# Nanobody replacements against a Sel1 repeat protein

The target is a Sel1 repeat family protein from Hyphomicrobiales.

Target sequence: MGRIEMNETQMMAASGGKEALYNLGMMYCIGRDVEIDLVSAHKWLNLAALRGNTDAKAARCEISAEMSPEEIAEAQRQARSWLQLH

Starting nanobody, numbered sequentially: QLQLVESGGGLVQAGGSMRLSCAASGTKNLRPSGWHRQAPGKQRELVARILVGFIFVDDSVKGRFTISRDNTKNTVYLQMNSLKVEDTAVYYCAAHDKDKDGDGSRRKAYWGQGTQVTVSS

The two are predicted to dock like this:
């Protein structure tokens, strides 16, 4: 069970920097300190890529191969929701 | 019943090498993807994970441990070289897959029983 640090992870993303967003996405990809969640990973990598992180763009492409279209659509919806608030 | 089957642990001298293997068995096609370890008195920590196109290896073992996967055997390996006494721990295989009851947005962790690795000086 690696969920203990969820709030800290979300607080890091609130700072909004492209490296923090990338790190958050990668935490969800590899399950470091959180449970693996590819929808969250895709969301945060998408946001990092939009902010100019090119590694995030590549990582997003690669994890999409393990995601269903429904999962990708949900990740995109969550990223749009986040952008409306930030 | 679904299980991850670990093999390869045991006793080895410092400086030696050891290879751990983990395969899924049972009716669910779990995809093993990582290794964690737990030393006496410590919390379980991620050692290495392999995803499509990505490999993560913890800094404490980088350059010494290598994770790989054989998709035809649905098996993940951890090659451990230049072993040190501080590598002594129970090593757990991990797989992450969709929760069969779930919403599809999160992956559930499935663990092996663990295999003891003991490095003697």
């Amino acid at each position: 069970m690696g969920r203990i640090e969820m709030n800290e992870t979300q607080m890091m993303a609130a700072s909004g920097g492209k490296e923090a967003l990338y790190n958050l996405g990668m935490m969800y990809c590899i399950g470091r300190d959180v449970e693996i969640d590819l929808v969250s990973a895709h969301k945060w990598l998408n946001l990092a890529a939009l902010r100019g992180n090119t590694d995030a763009k590549a990582a997003r492409c690669e994890i999409s191969a393990e995601m269903s279209p429904e999962e990708i659509a949900e990740a995109q919806r969550q990223a749009r929701s986040w952008l409306q608030l930030h | 019943q679904l299980q991850l089957v670990e093999s390869g642990g045991g006793l080895v001298q410092a400086g030696g090498s050891m290879r751990l293997s983990c395969a899924a068995s049972g009716t669910k096609n779990l995809r093993p993807s990582g290794w964690h370890r737990q030393a006496p008195g410590k919390q379980r920590e991620l050692v290495a994970r392999i995803l499509v196109g990505f490999i993560f290896v913890d800094d404490s073992v980088k350059g010494r441990f290598t994770i790989s996967r054989d998709n035809t055997k649905n098996t993940v390996y951890l090659q451990m070289n230049s072993l040190k006494v501080e590598d002594t721990a129970v090593y757990y295989c991990a797989a992450h897959d969709k929760d069969k009851d779930g919403d599809g947005s999160r992956r559930k962790a499935y663990w092996g029983q663990g295999t003891q690795v003991t490095v003697s000086s």

Every structure and binding outcome here is predicted, not measured.

## Candidate 1: R107W

The binder is altered by R107W in CDR3, where the arginine's contacts are unknown because the starting design has no reliable placement. Its predicted grip loosens. The variant cannot be placed either, so no contact explains the result, and the start remains the current lead.

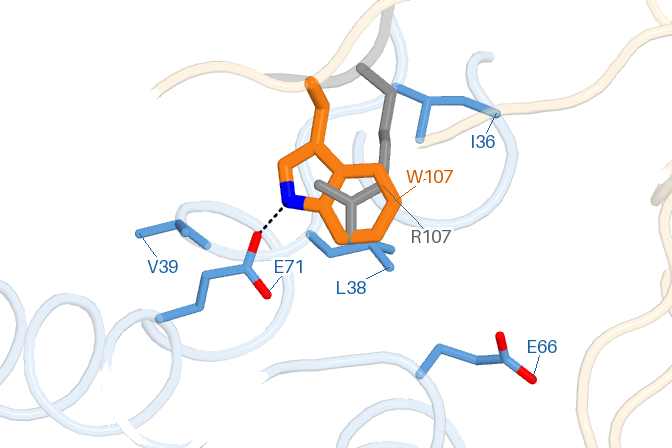
R107W, with the old side chain gray, the new one orange and target I36, L38, E66 and E71 blue. Throughout, dashed lines are the polar contacts of just the one model drawn; a bond that most other predictions lack is treated as absent in the text.

## Candidate 2: V52L and G53S

Two CDR2 residues change, neither with known contacts. The variant gains predicted affinity and becomes the current lead. A defined complex emerges: L52 rests against target E62, both new residues hydrogen-bond to it through their backbones, and the S53 hydroxyl adds another bond. Together they probably anchor the loop on this carboxylate.

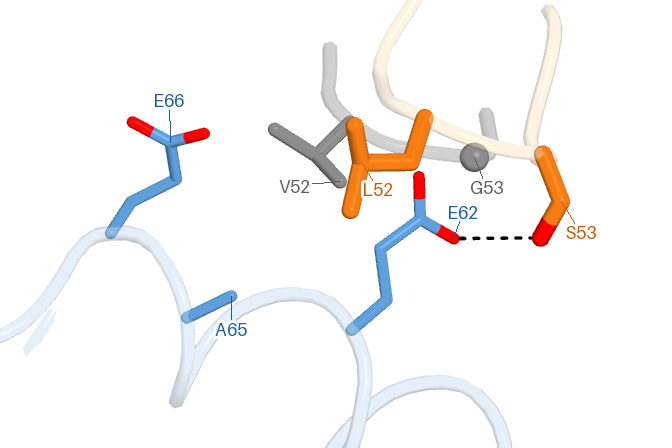
V52L and G53S beside target E62, A65 and E66.

## Candidate 3: R106V and R107W

In CDR3, R106 forms salt bridges with target E35 and D37. Binder R107 lies against target I36 and L38, pairs backbones with I36, hydrogen-bonds to the E66 backbone and salt-bridges E71. Upon both replacements, the complex is predicted to form less readily. Its placement becomes uncertain, perhaps because two positive charges leave an acidic surface.

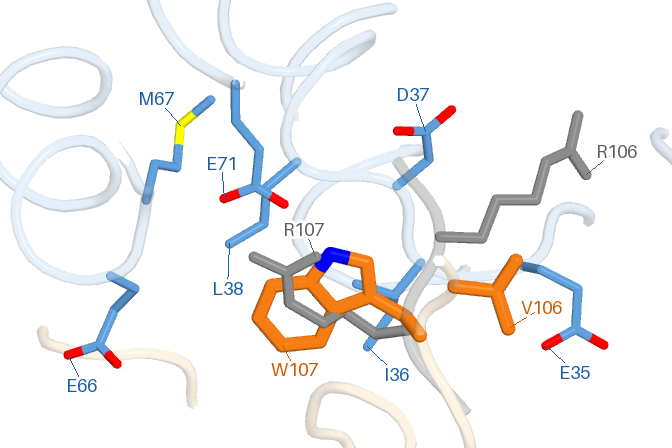
R106V and R107W near target E35, I36, D37 and E71.

## Candidate 4: D103G

Glycine replaces a CDR3 aspartate that makes no lasting target contact. The modelled grip stays as it was, and the replacement is dropped. G103 is equally unengaged, which likely explains the indifference.

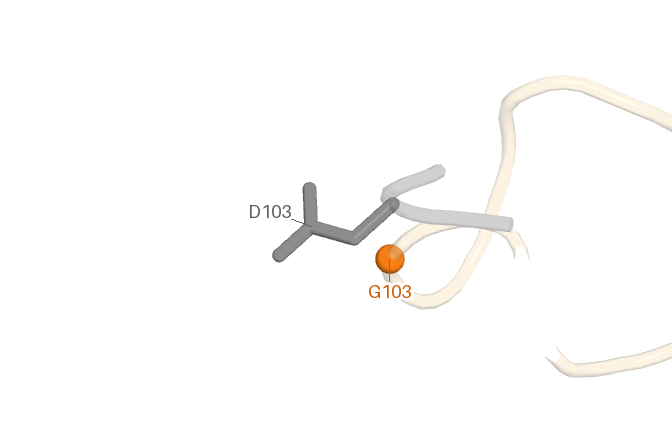
D103G, with no target residue close enough to draw.

## Candidate 5: F56Y and R107W

F56 in CDR2 leans on target I30 and R32, while binder R107 reaches from target I36 to E71. The double variant loses predicted affinity. Y56 retains only target I30, and W107 only L38. Binder L52 gains contact with target E66, but it and binder S105 lose backbone hydrogen bonds. The lost polar anchors may be responsible, though neither replacement is isolated.

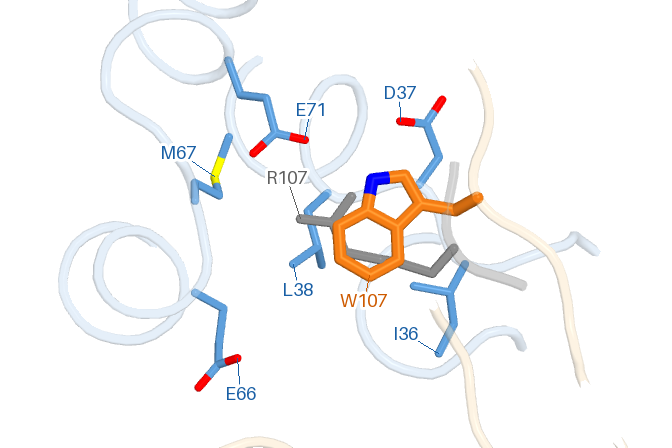
R107W among target I36, L38, E66 and E71.

## Candidate 6: F54W and S105E

F54 in CDR2 touches target A58, A59 and E62; S105 in CDR3 pairs backbones with target L38 and touches V39. Upon these replacements, the modelled complex forms far less readily. No dependable placement remains. Tryptophan may crowd the target helix, or glutamate may repel target D37.

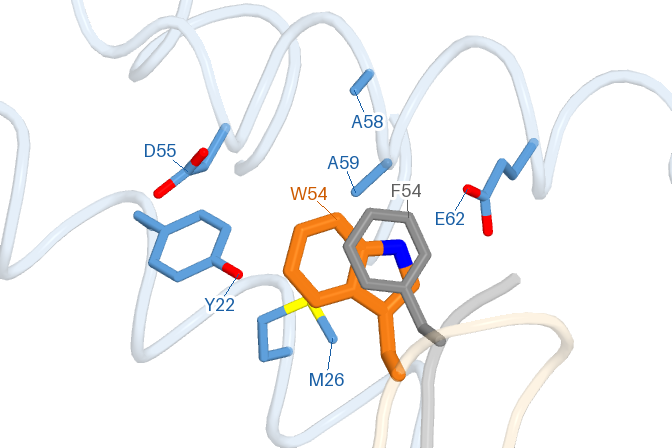
F54W near target M26, A58, A59 and E62.

## Candidate 7: R49V

Valine replaces a CDR2 arginine that touches target I30 and hydrogen-bonds to its backbone. The predicted grip loosens. V49 meets target M26 and I30, but the binder shifts, and its K98 and R107 lose their salt bridges to target E71. The arginine's hydrogen bond probably helps orient the nanobody.

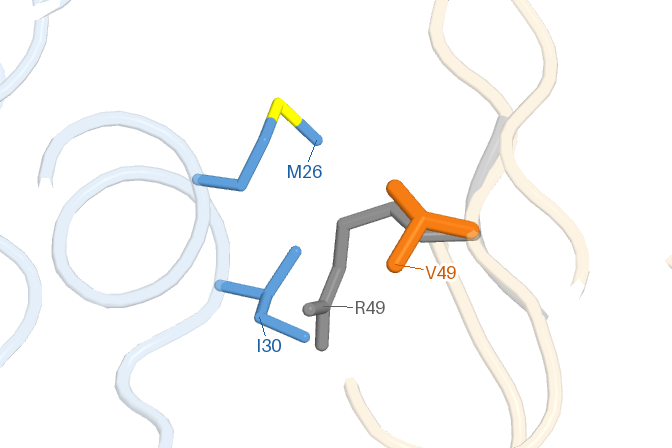
R49V by target M26 and I30, with the old binder laid onto the new pose.

## Candidate 8: H96F and R107W

H96 in CDR3 rests on target I36, which binder R107 also holds. This variant suffers a large loss of predicted affinity. It cannot be docked with confidence, so contacts do not reveal the cause.

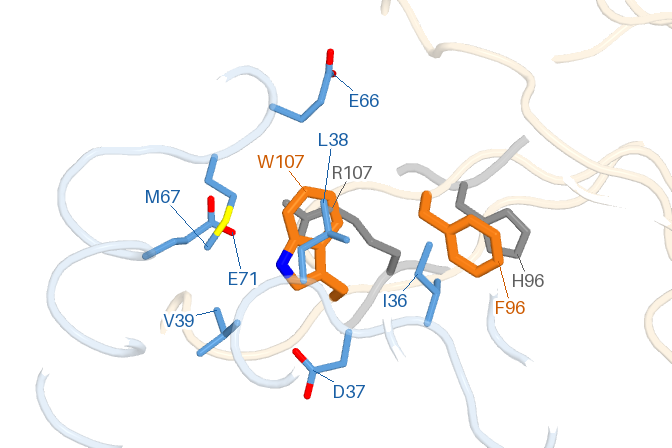
H96F and R107W near target I36, L38, E66 and E71.

## Candidate 9: L51Y

L51 in CDR2 sits against target C29 and E62. Upon L51Y, the complex is expected to form more readily, and this becomes the current lead. Y51 meets target I36, binder L52 settles onto target I63 and E66, and binder R49 bonds to the target G31 backbone. Better seating of CDR2 seems to outweigh losing the L52 bond to target E62 and the K98 bridge to target E71.

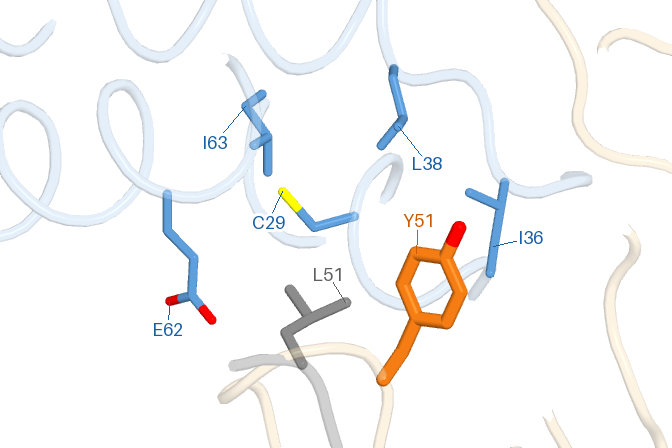
L51Y among target C29, I36, E62 and I63.

## Candidate 10: K100I and S105G

The binder is altered at K100, which only grazes target S68 and E71, and at S105, which bonds to target D37 and L38 and touches V39. Its predicted grip tightens, and both replacements are kept. I100 lies against target M67 and S68, while G105 preserves just the backbone pairing with L38. New nonpolar contact or glycine's conformational freedom could account for the gain.

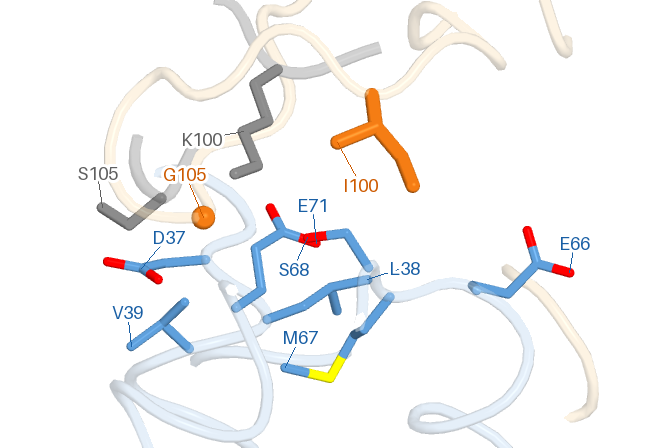
K100I and S105G with target D37, L38, M67 and S68.

## Candidate 11: R31K and R107L

R31 in CDR1 salt-bridges target E66, as R107 does target E71. The variant roughly keeps its predicted affinity and is not adopted. K31 disengages, whereas L107 still touches and pairs backbones with target I36. Binder K98 now bonds to target E66 and E71, possibly standing in for the arginines.

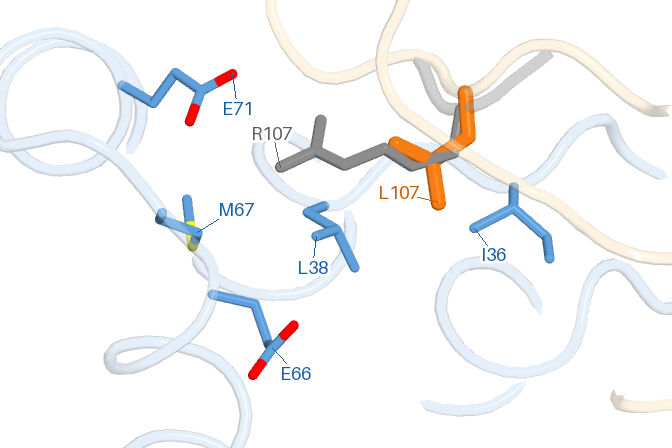
R107L beside target I36, L38, E66 and E71.

## Candidate 12: K98R

In the current lead, K98 of CDR3 has no persistent target partner. Upon K98R, the modelled complex forms about as readily, so the lead stands. Arginine keeps the charge and finds no partner either, presumably changing little.

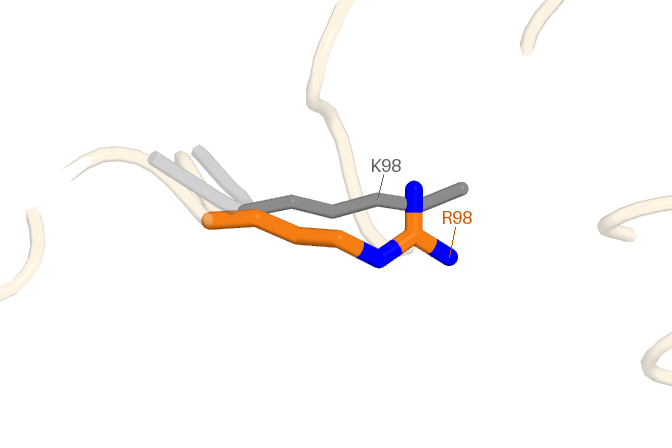
K98R, with no target residue within drawing range.

## Candidate 13: F56D

Aspartate replaces the binder ring that covers target I30 and R32. The computed grip weakens. D56 only brushes them, suggesting that a short carboxylate cannot substitute for broad nonpolar contact, even beside an arginine.

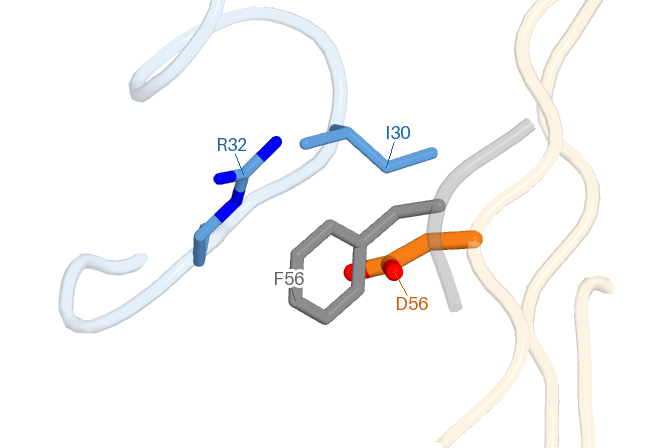
F56D next to target I30 and R32.

## Candidate 14: Y51F and G105I

Binder Y51 touches target I36, and G105 pairs backbones with target L38. The variant loses predicted affinity. F51 moves to target C29, L38 and E66, and I105 to target V39 and E74. CDR3 forfeits its backbone bonds to both target I36 and L38, a plausible cause that cannot be assigned to one replacement.

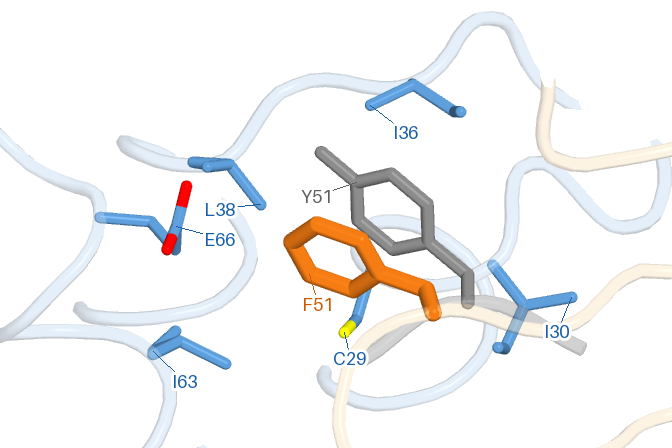
Y51F among target C29, I36, L38 and E66.

## Candidate 15: H96F and R107W

This pair returns on a lead carrying Y51, I100 and G105, with both old residues still touching target I36. Upon replacement, the complex is predicted to form about as readily, and the lead is unchanged. Both new rings contact target I36, while binder Y51 and K98 gain hydrogen bonds to target E66. These may offset the lost arginine bonds; the contrast with candidate 8 suggests that the surrounding sequence matters.

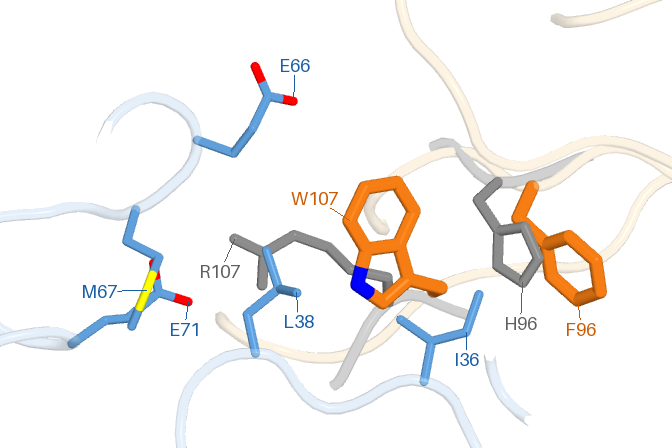
H96F and R107W with target I36, L38, E66 and E71.

## Candidate 16: I100R and R106T

The binder is altered at I100, against target M67 and S68, and at R106, which salt-bridges target E35 and touches D37. Its predicted grip is much as it was, and neither replacement is kept. R100 contacts target E71, and T106 target E35. The salt bridge may be dispensable, or the two effects may cancel.

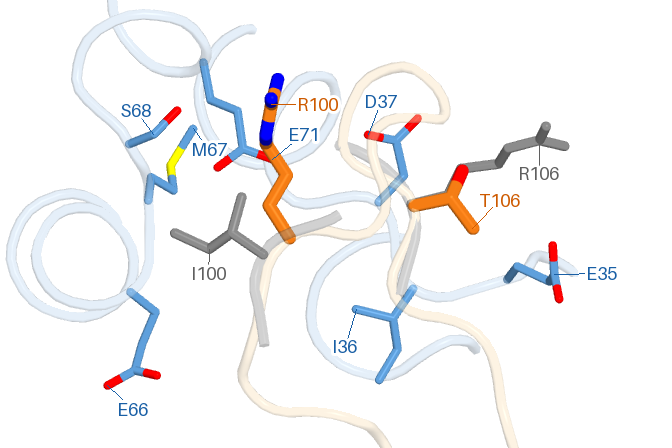
I100R and R106T near target E35, D37, M67, S68 and E71.

## Candidate 17: K98R and R106V

Binder K98 lacks a stable contact, while R106 spans target E35 and D37. The variant gains predicted affinity and becomes the current lead. R98 stays unengaged, and V106 touches both acidic residues without a salt bridge. Since K98R alone is neutral, R106V probably drives the gain, perhaps because β-branched valine favors an extended backbone between its hydrogen-bonded neighbors.

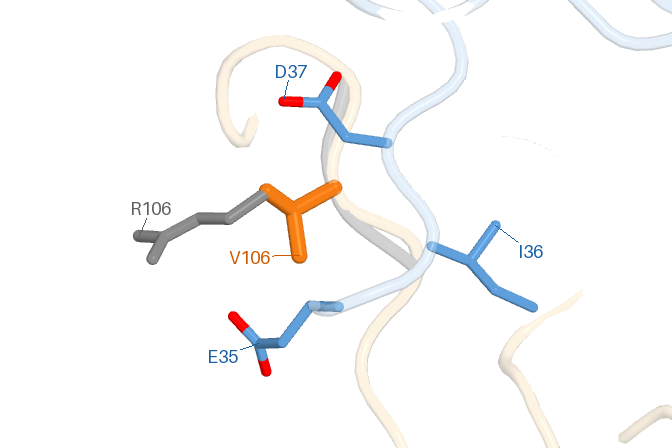
R106V beside target E35, I36 and D37.

## Candidate 18: G104F and R107W

G104 in CDR3 skims target D37 and V39, and binder R107 holds target I36, L38, E66 and E71. Upon these replacements, the modelled complex forms less readily. F104 meets target E70, E71 and E74, while W107 keeps only I36 and L38. Binder R98 takes over the bonds to target E66 and E71, but binder R31, Y51 and F54 lose contacts. Those losses, or a nonpolar ring among carboxylates, may explain the decline.

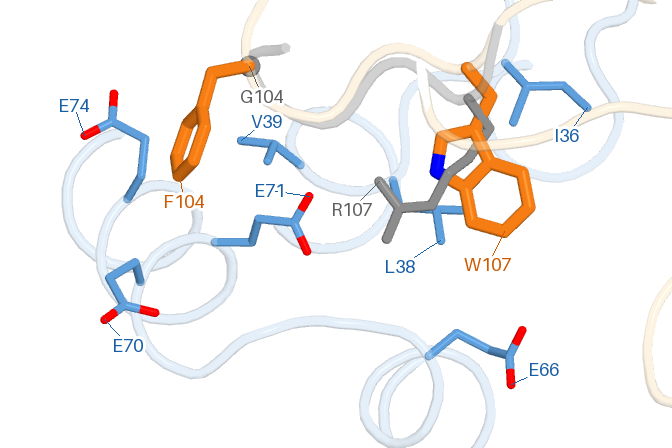
G104F and R107W with target I36, L38, E70, E71 and E74.

## The resulting design

Candidate 17 is best overall, with far stronger predicted binding than the start and a confidently modelled interface. It carries L51Y, V52L, G53S, K98R, K100I, S105G and R106V.

Final sequence: QLQLVESGGGLVQAGGSMRLSCAASGTKNLRPSGWHRQAPGKQRELVARIYLSFIFVDDSVKGRFTISRDNTKNTVYLQMNSLKVEDTAVYYCAAHDRDIDGDGGVRKAYWGQGTQVTVSS

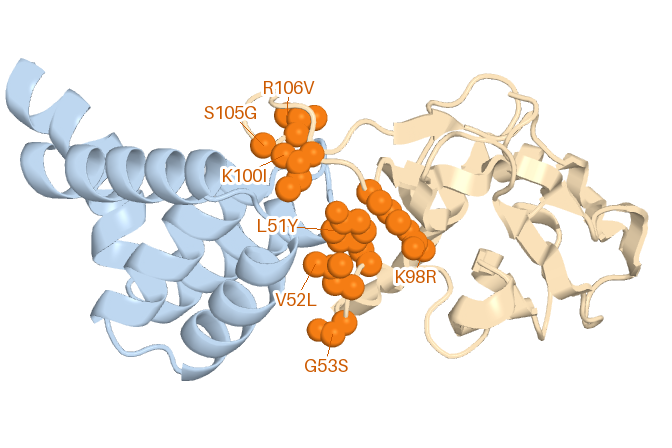
The final complex, target pale blue and binder pale orange, with side chains that differ from the start as orange spheres.

## What this target wants

In CDR2, the predictions favor nonpolar contact framed by hydrogen bonds. Aromatic Y51 covers target I36, F54 the patch of target M26, C29, I30, A59 and I63, and F56 target I30 and R32. Aliphatic L52 meets target I63 and E66, small polar S53 bonds to target E62, and long R49 reaches the target I30 backbone.

In CDR3, they favor backbone pairing with target L38 and I36 through G105 and R107, with compact V106 between them and nonpolar I100 against target M67. Binder R107 and, from CDR1, R31 supply salt bridges to target E71 and E66 respectively, although not every target carboxylate needs a positive partner.

The predictions disfavor valine at binder position 49 and aspartate at 56. Evidence from paired replacements also cautions against tryptophan at 54 and larger side chains at 104 or 105. No candidate containing R107W improves, and losing R107 is tolerated only in candidates where other binder residues gain bonds to target E66, which is itself no guarantee.